# Side-chain swaps in a minibinder for a STAS domain

The binder covers a largely helical surface of a STAS domain-containing protein from Hyphomicrobiales, where nonpolar side chains mix with polar and charged ones and loops line the edges.

Target sequence: MARNNEIKSNKFQCVADSTIRNAKPMAVSLGELMNSGHGIEIDCSAVEQADITFVQTLVSAQRSFASRDLPFVLARMSDIATSTFQRAGVAQPGMASSEPSRD

The starting design is a 91-residue minibinder: MSEERELSEEEERRYLRSFAEFLERVLKSGDPEEARRLVRERLPRPYENVRVYIFDRNFMRQVLRAIERGDLEEAKRYVEVLKTIQKIFES

A model of the two together, with the target as the first chain:
């Protein structure tokens, strides 16, 4: 019955250099996707460099998607992306990827 | 034992705007010693929202490091990024 879930979440791929050098384009792109009215699935697996702007952008984006009742999911995290959140002392937003065993 | 409470969206937005204005003051100093003094005076008291305090400290650190290296364009870019994020997401 529920074939092809009509979950029209946009996908966003973080770039390898997710530092201040690309922070404005990242924020602008996420904002445009938010304004499309769909949820978002963010893939951070390619991230090789990140800084506080990466953390702030994702936290602020999650808050804004949530205020619009839009799904926000961090699908994958590189070790660098994860450690960047850890060093900043900030919990990863939208962490639906805990390890609920075999469901 | 004190639990951090979350700031409302409006409180957080107002705080972040004030913080961006402060960072512009730090940039205008152009002098690492003066920038360090301004940062030390700004060091926020513990807030009810730890996340806001952590961002404040981390952004200040990056701006100060850029000023100490003489890279004022990089310092300015952090401020511009914060304002961009605020405009897009923290309304």
């Amino acid at each position: 019955m529920a074939r092809n879930n009509e979950i029209k979440s946009n996908k966003f791929q973080c770039v390898a250099d997710s530092t201040i050098r690309n922070a404005k384009p990242m924020a602008v792109s996420l904002g445009e996707l938010m304004n499309s009215g769909h949820g978002i699935e963010i893939d951070c697996s390619a991230v090789e460099q990140a800084d506080i702007t990466f953390v702030q952008t994702l936290v602020s984006a999650q808050r804004s998607f949530a205020s619009r009742d839009l799904p926000f999911v961090l699908a994958r995290m590189s070790d660098i992306a994860t450690s960047t959140f850890q060093r900043a002392g900030v919990a990863q937003p939208g962490m639906a990827s805990s390890e609920p065993s075999r469901d | 034992m004190s639990e951090e409470r979350e700031l409302s969206e409006e409180e957080e937005r107002r705080y972040l705007r004030s913080f961006a204005e402060f960072l512009e003051r730090v940039l205008k100093s152009g002098d690492p010693e003066e920038a360090r003094r301004l940062v030390r005076e700004r060091l926020p008291r513990p807030y009810e929202n730890v996340r806001v305090y952590i961002f404040d400290r981390n952004f200040m650190r990056q701006v100060l490091r850029a000023i100490e290296r003489g890279d004022l364009e990089e310092a300015k870019r952090y401020v511009e990024v914060l304002k961009t994020i605020q405009k897009i997401f923290e309304s």

All structures and outcomes are computed, not measured, with each effect inferred by comparing modelled interfaces. Every trial swaps binder residues in the parent, the best design so far.

## Trial 1: Y78→L/F89→M

In the binder's helix 4, Y78 rests on target I20 and T53, and F89 on target A27, L30, M34, S60, A61 and S64. Judge this variant: does predicted binding drop?

Prediction: Yes, sharply. The model cannot place the binder reliably. One or both aromatic rings may supply a shape that the slimmer replacements lack. The parent stays.

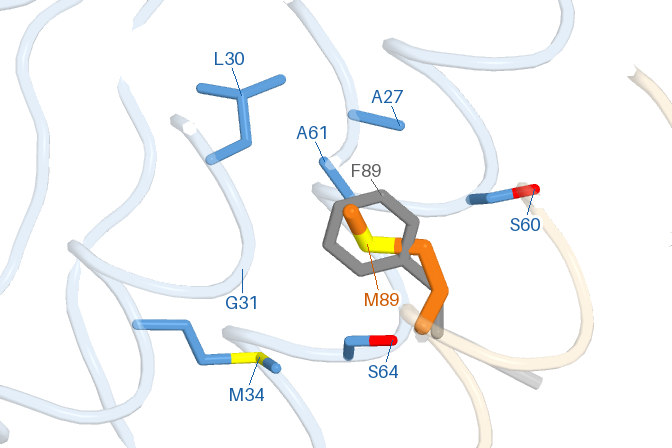
F89→M near target A27, M34 and S64, with the old side chain gray, the new one orange and target residues blue. Throughout, dashed lines are the polar contacts of just the one model drawn; the description keeps to bonds found in a majority of the models.

## Trial 2: E9→R/F59→L

E9, in helix 1, grazes target R63 and S67, while F59, in helix 3, lies against target I52 and T53. True or false: these swaps should favor binding.

Prediction: False; binding is about the same. R9 finds no lasting partner, L59 keeps target I52, and binder I54 gains target A88. A ring seems dispensable at 59. The parent stays.

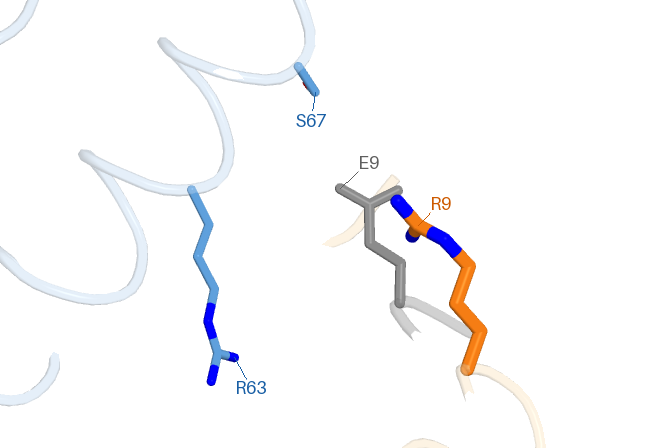
E9→R with target R63 and S67.

## Trial 3: I54→E/E90→V

I54, in helix 3, sits against target G89, and loop residue E90 has no steady contact. Do these swaps make the modelled association less stable?

Prediction: No, stability is similar. E54 only brushes target A88 and G89, V90 stays unengaged, and binder F55 loses target I52. Position 54 appears peripheral in this parent, which is kept.

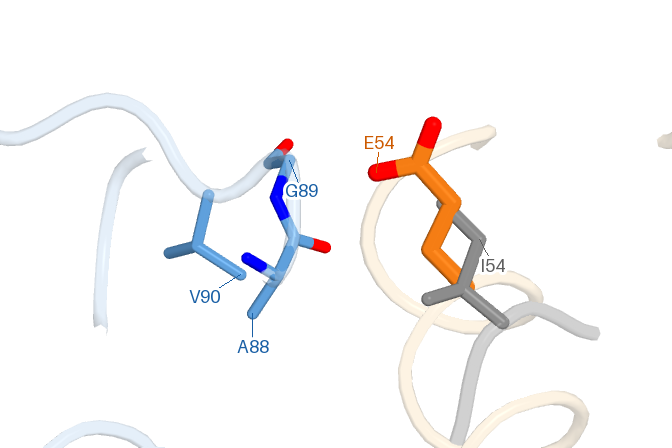
I54→E with target A88, G89 and V90.

## Trial 4: R40→S/E90→L

Neither R40, in helix 2, nor E90 touches the target consistently. Pick the word for this variant's predicted binding: stronger or weaker?

Prediction: Neither; about equal. Both replacements remain unengaged, and binder I54 loses target G89. Added hydrophobicity probably achieves little without a surface to cover. The parent stays.

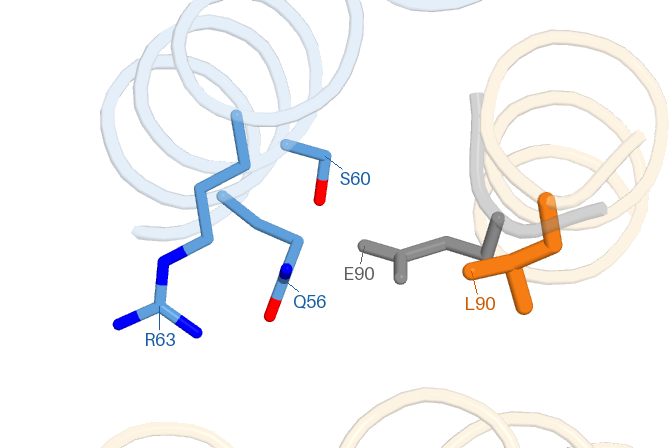
E90→L with target Q56, S60 and R63.

## Trial 5: E9→D/R51→K

E9 skims target R63 and S67, and R51, in helix 3, holds its positive charge near that same arginine. Judge this pair: does predicted binding drop?

Prediction: No, it holds steady. D9 grazes target S67, and K51 remains near target R63. Both swaps preserve charge, so the electrostatics presumably change little. The parent stays.

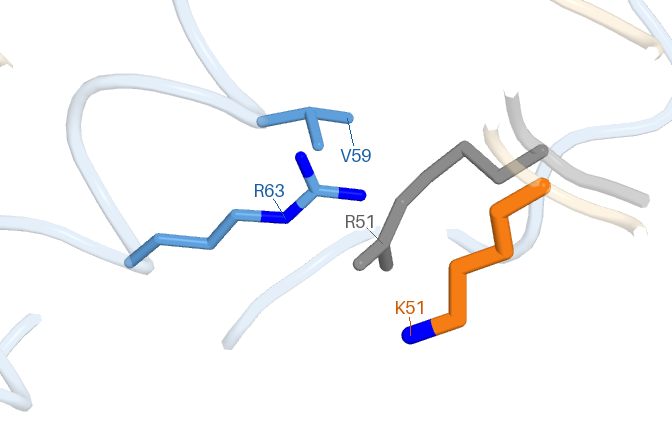
R51→K with target V59 and R63.

## Trial 6: E6→D/E12→K

Loop residue E6 brushes target R63, while E12, in helix 1, lies against it and forms a salt bridge. True or false: these swaps should favor binding.

Prediction: False; binding is essentially unaffected. D6 disengages, and K12 sets like charge beside target R63. Binder R51 is no longer near that arginine, and I54 and F55 lose target G89 and V55, respectively. The bridge may be worth little, or the departure of R51 may offset its loss. The parent stays.

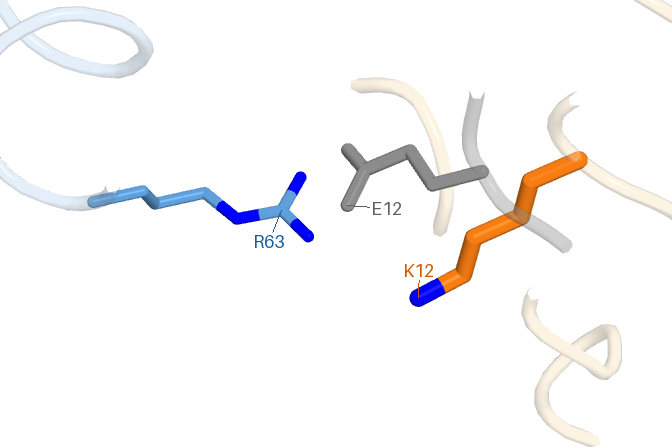
E12→K with target R63.

## Trial 7: R77→V/F89→A

In helix 4, R77 leans on target I20, and F89 nestles among target A27, L30, M34, S60, A61 and S64. Is the modelled association less stable after these swaps?

Prediction: Yes, much less stable. No dependable bound arrangement emerges. Alanine would leave the ring's site largely empty, a plausible cause, though V77 may contribute. The parent stays.

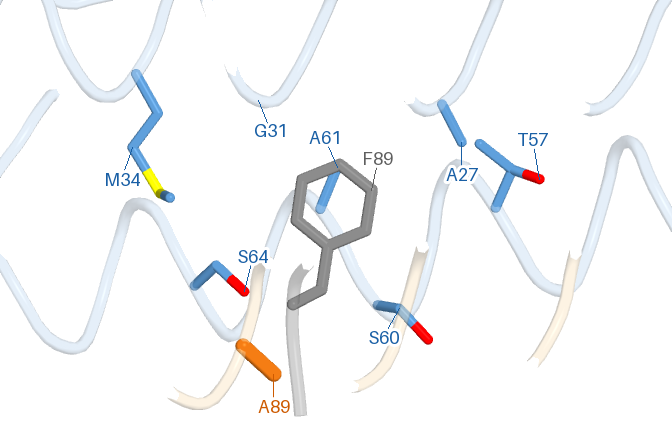
F89→A with target A27, M34, S60 and S64.

## Trial 8: Y78→E/E80→F

Y78 covers target I20 and T53, and nearby E80 forms a salt bridge with target K24. Is predicted binding stronger or weaker with these swaps?

Prediction: Weaker. The binder's placement becomes uncertain. Putting a charge against isoleucine and removing a salt bridge could each be costly, and this trial cannot separate them. The parent stays.

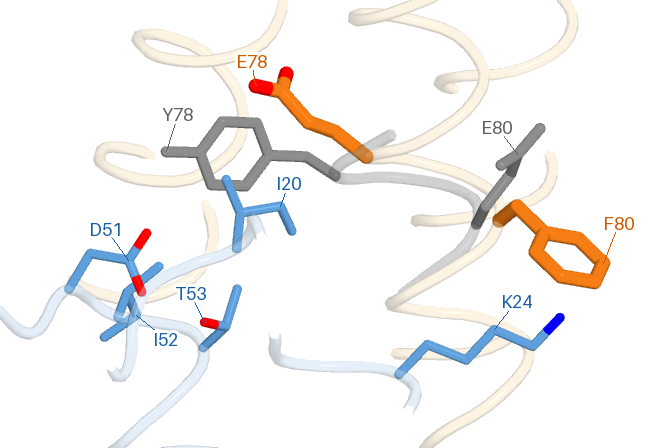
Y78→E/E80→F with target I20, K24 and T53.

## Trial 9: E9→R/S29→E

E9 lightly touches target R63 and S67, while S29, also in helix 1, has no steady contact. Judge this variant: does predicted binding drop?

Prediction: No, it stays level. R9 lies against target R63, and E29 is unengaged. Binder R51 is no longer near target R63, and I54 loses target G89. Position 9 seems to tolerate either charge. The parent stays.

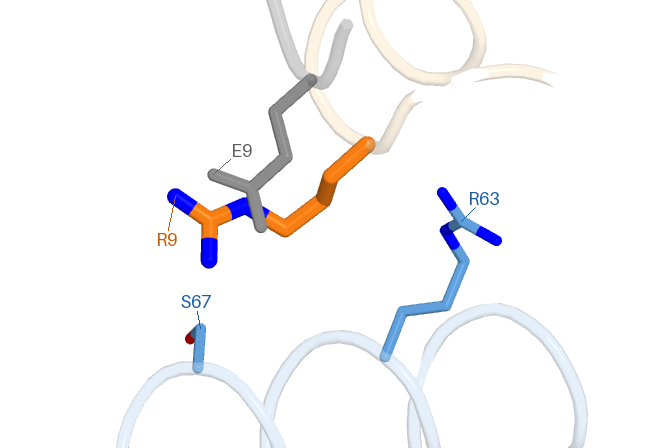
E9→R with target R63 and S67.

## Trial 10: F55→L/N58→R

In helix 3, F55 contacts target I52, V55, Q56 and V59, and N58 meets target I52. True or false: these swaps should favor binding.

Prediction: True, by a wide margin. L55 settles against target V55, V59 and V90, while R58 spans target I52 and A88. Binder E4 gains a hydrogen bond to the backbone of target A91, I54 trades target G89 for V90, and V81 gains target K24.

Leucine may fit the valine cluster better while arginine extends the reach, but neither can be credited alone. This variant becomes the parent.

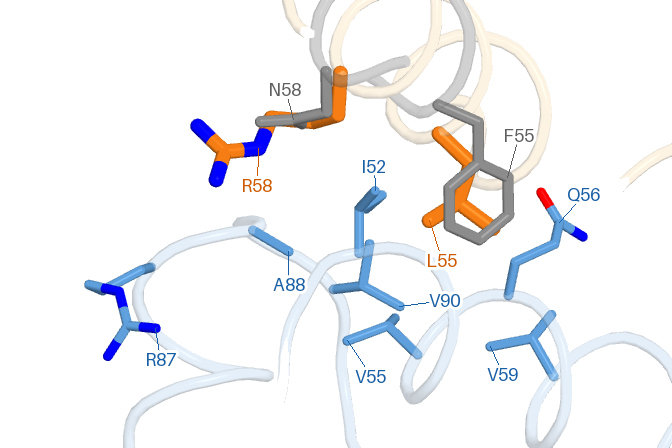
F55→L/N58→R with target I52, V55, V59, A88 and V90.

## Trial 11: E9→R/R77→S

E9 now rests on target S67, and R77 on target I20. Do these swaps make the modelled association less stable?

Prediction: Yes, it is less stable. R9 only grazes target R63 and S67, S77 still meets target I20, and binder I54 loses target V90. The shorter residue at 77 is a reasonable suspect, since R9 was tolerated before, albeit in another parent. The parent stays.

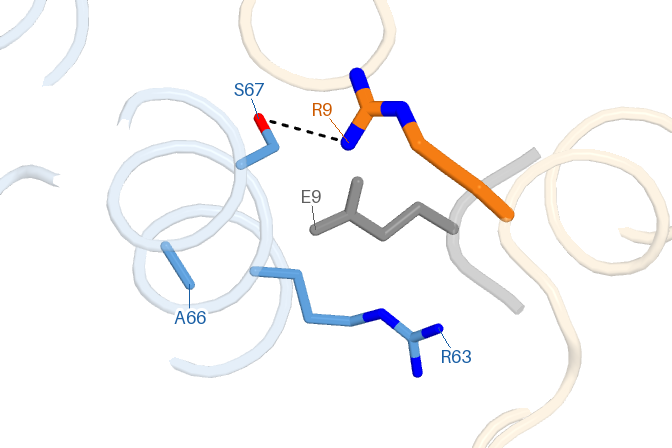
E9→R with target R63, A66 and S67.

## Trial 12: R58→V/F89→Y

R58 touches target I52 and A88. F89 contacts target A27, L30, G31, M34, S60, A61 and S64, with a backbone hydrogen bond to S64. Stronger or weaker: which describes this variant's predicted binding?

Prediction: Far weaker. V58 keeps only target I52. Y89 hydrogen-bonds to the backbone of target A27 but loses L30 and G31, the latter now touched by binder I88. Binder L55 loses target V59 and V90, and the E4 hydrogen bond disappears. Valine may be too short, the hydroxyl may hinder seating of the ring, or both. The parent stays.

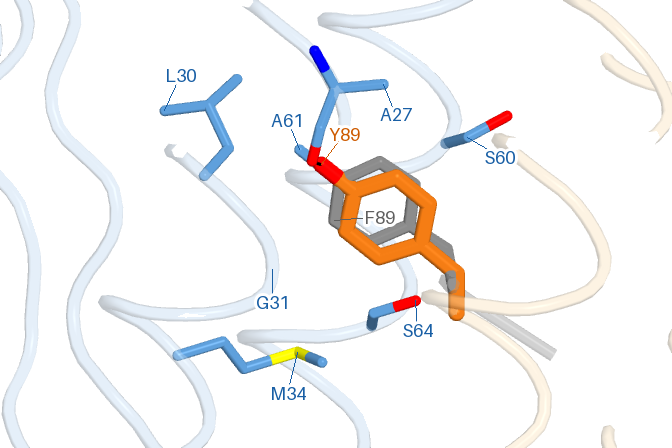
F89→Y with target A27, L30, G31 and M34.

## Trial 13: R58→M/T84→W

R58 bridges target I52 and A88, and T84, in helix 4, touches target K24. Judge this pair: does predicted binding drop?

Prediction: Yes, it falls. Both replacements keep those partners, but binder E4 loses its hydrogen bond and V81 loses target K24. Methionine lacks arginine's polar tip, and tryptophan may crowd its neighbors; either could matter. The parent stays.

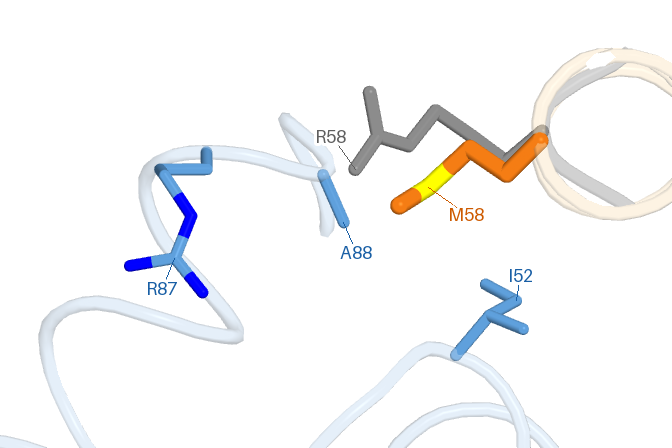
R58→M with target I52, R87 and A88.

## Trial 14: L16→H/I54→L

L16, in helix 1, has no steady target contact, and I54 lies against target V90. True or false: these swaps should favor binding.

Prediction: False; they disfavor it. H16 brushes target Q56, and L54 merely skims target A88 and G89. The E4 hydrogen bond goes, as does the packing of binder E12 on target R63 and binder R51 on target V59. Such scattered losses suggest a shift in the binder, perhaps from disturbed internal packing. The parent stays.

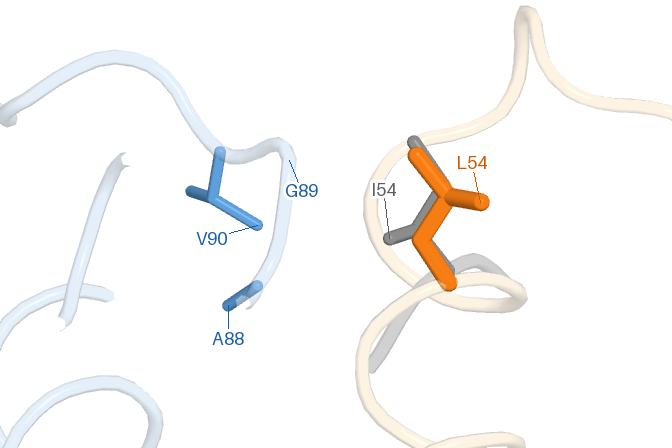
I54→L with target A88, G89 and V90.

## Trial 15: F59→M/I88→D

F59 contacts target I52, T53 and Q56, while I88, in helix 4, rests on target A27 and V28. Is the modelled association less stable after these swaps?

Prediction: No, it becomes more stable. M59 keeps the same partners, and D88 lightly touches target V28, G31, M34, N35 and R68. Binder T84 takes over target A27 and V28, and F89 gains a backbone hydrogen bond to target R68. Binder I54 loses target V90, and V81 loses target I20 and T53.

Helix 4 may reseat with the acid near the target's arginine, though M59 could also contribute. This variant becomes the parent.

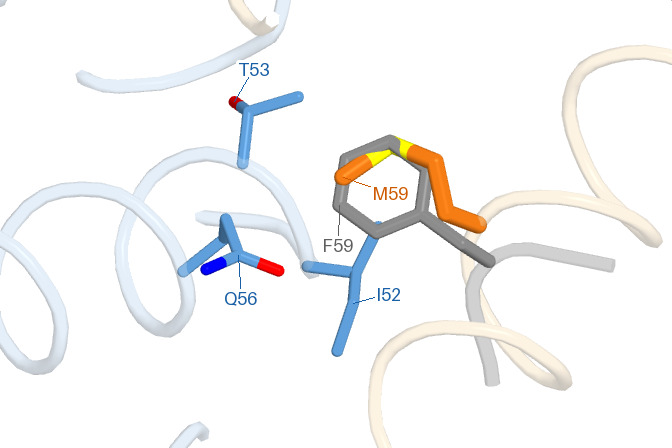
F59→M with target I52, T53 and Q56.

## Trial 16: L82→K/D88→I

L82, in helix 4, lies against target Q56, and D88 skims target V28, G31, M34, N35 and R68. Pick the word for this variant's predicted binding: stronger or weaker?

Prediction: Weaker. K82 hydrogen-bonds to target Q56, but binder M59 loses that residue. I88 reclaims target A27 and V28 from binder T84, and V81 regains target I20 and T53. This reversal suggests that position 88 influences how helix 4 sits, although the lysine may share the cost. The parent stays.

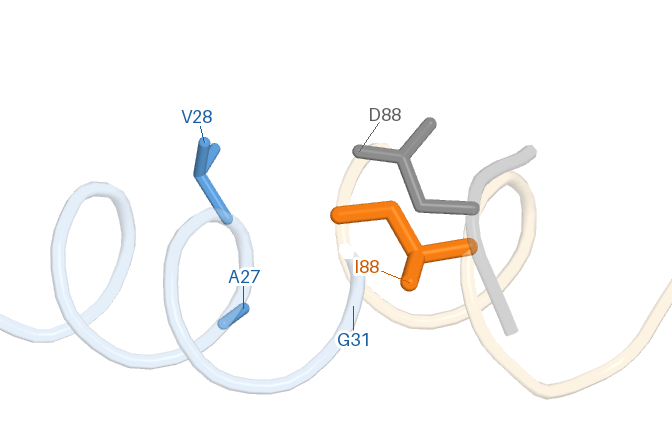
D88→I with target A27, V28 and G31.

## The final design

The best design, from trial 15, carries F55→L/N58→R/F59→M/I88→D. It is predicted to bind far better than the start, with a confidently modelled interface.

Final sequence: MSEERELSEEEERRYLRSFAEFLERVLKSGDPEEARRLVRERLPRPYENVRVYILDRRMMRQVLRAIERGDLEEAKRYVEVLKTIQKDFES

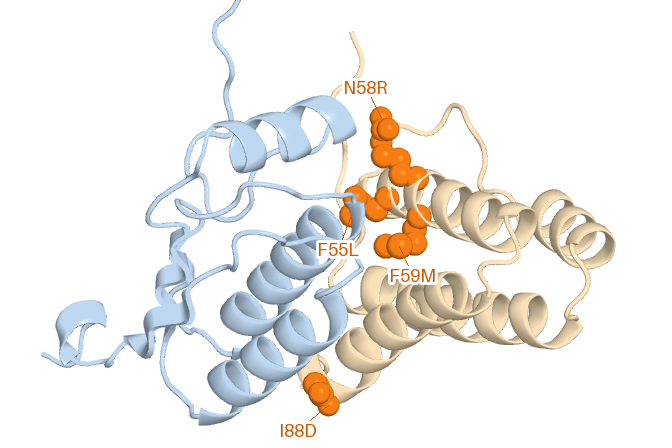
The whole final complex, with the target pale blue, the binder pale orange and side chains that differ from the start as orange spheres.

## What this target wants

The predictions favor an interface carried by binder helices 3 and 4. They support phenylalanine at 89, among target A27, L30, G31 and M34, and tyrosine at 78, over target I20 and T53. Every variant replacing either fares worse, though always with a second swap.

In helix 3, they favor leucine at 55 against the target's valines, paired with arginine at 58, which in the final model hydrogen-bonds to the backbone of target R87 and A88. Methionine at 59, over target I52, is favored together with aspartate at 88, near target R68. Binder positions 9, 29, 40 and 90 appear permissive.

The modelled losses caution against shortening binder R58 or R77, adding bulk at 84, placing charge at 78 or 82, and combining H16 with L54. A new hydrogen bond does not guarantee better predicted binding when the surrounding packing suffers.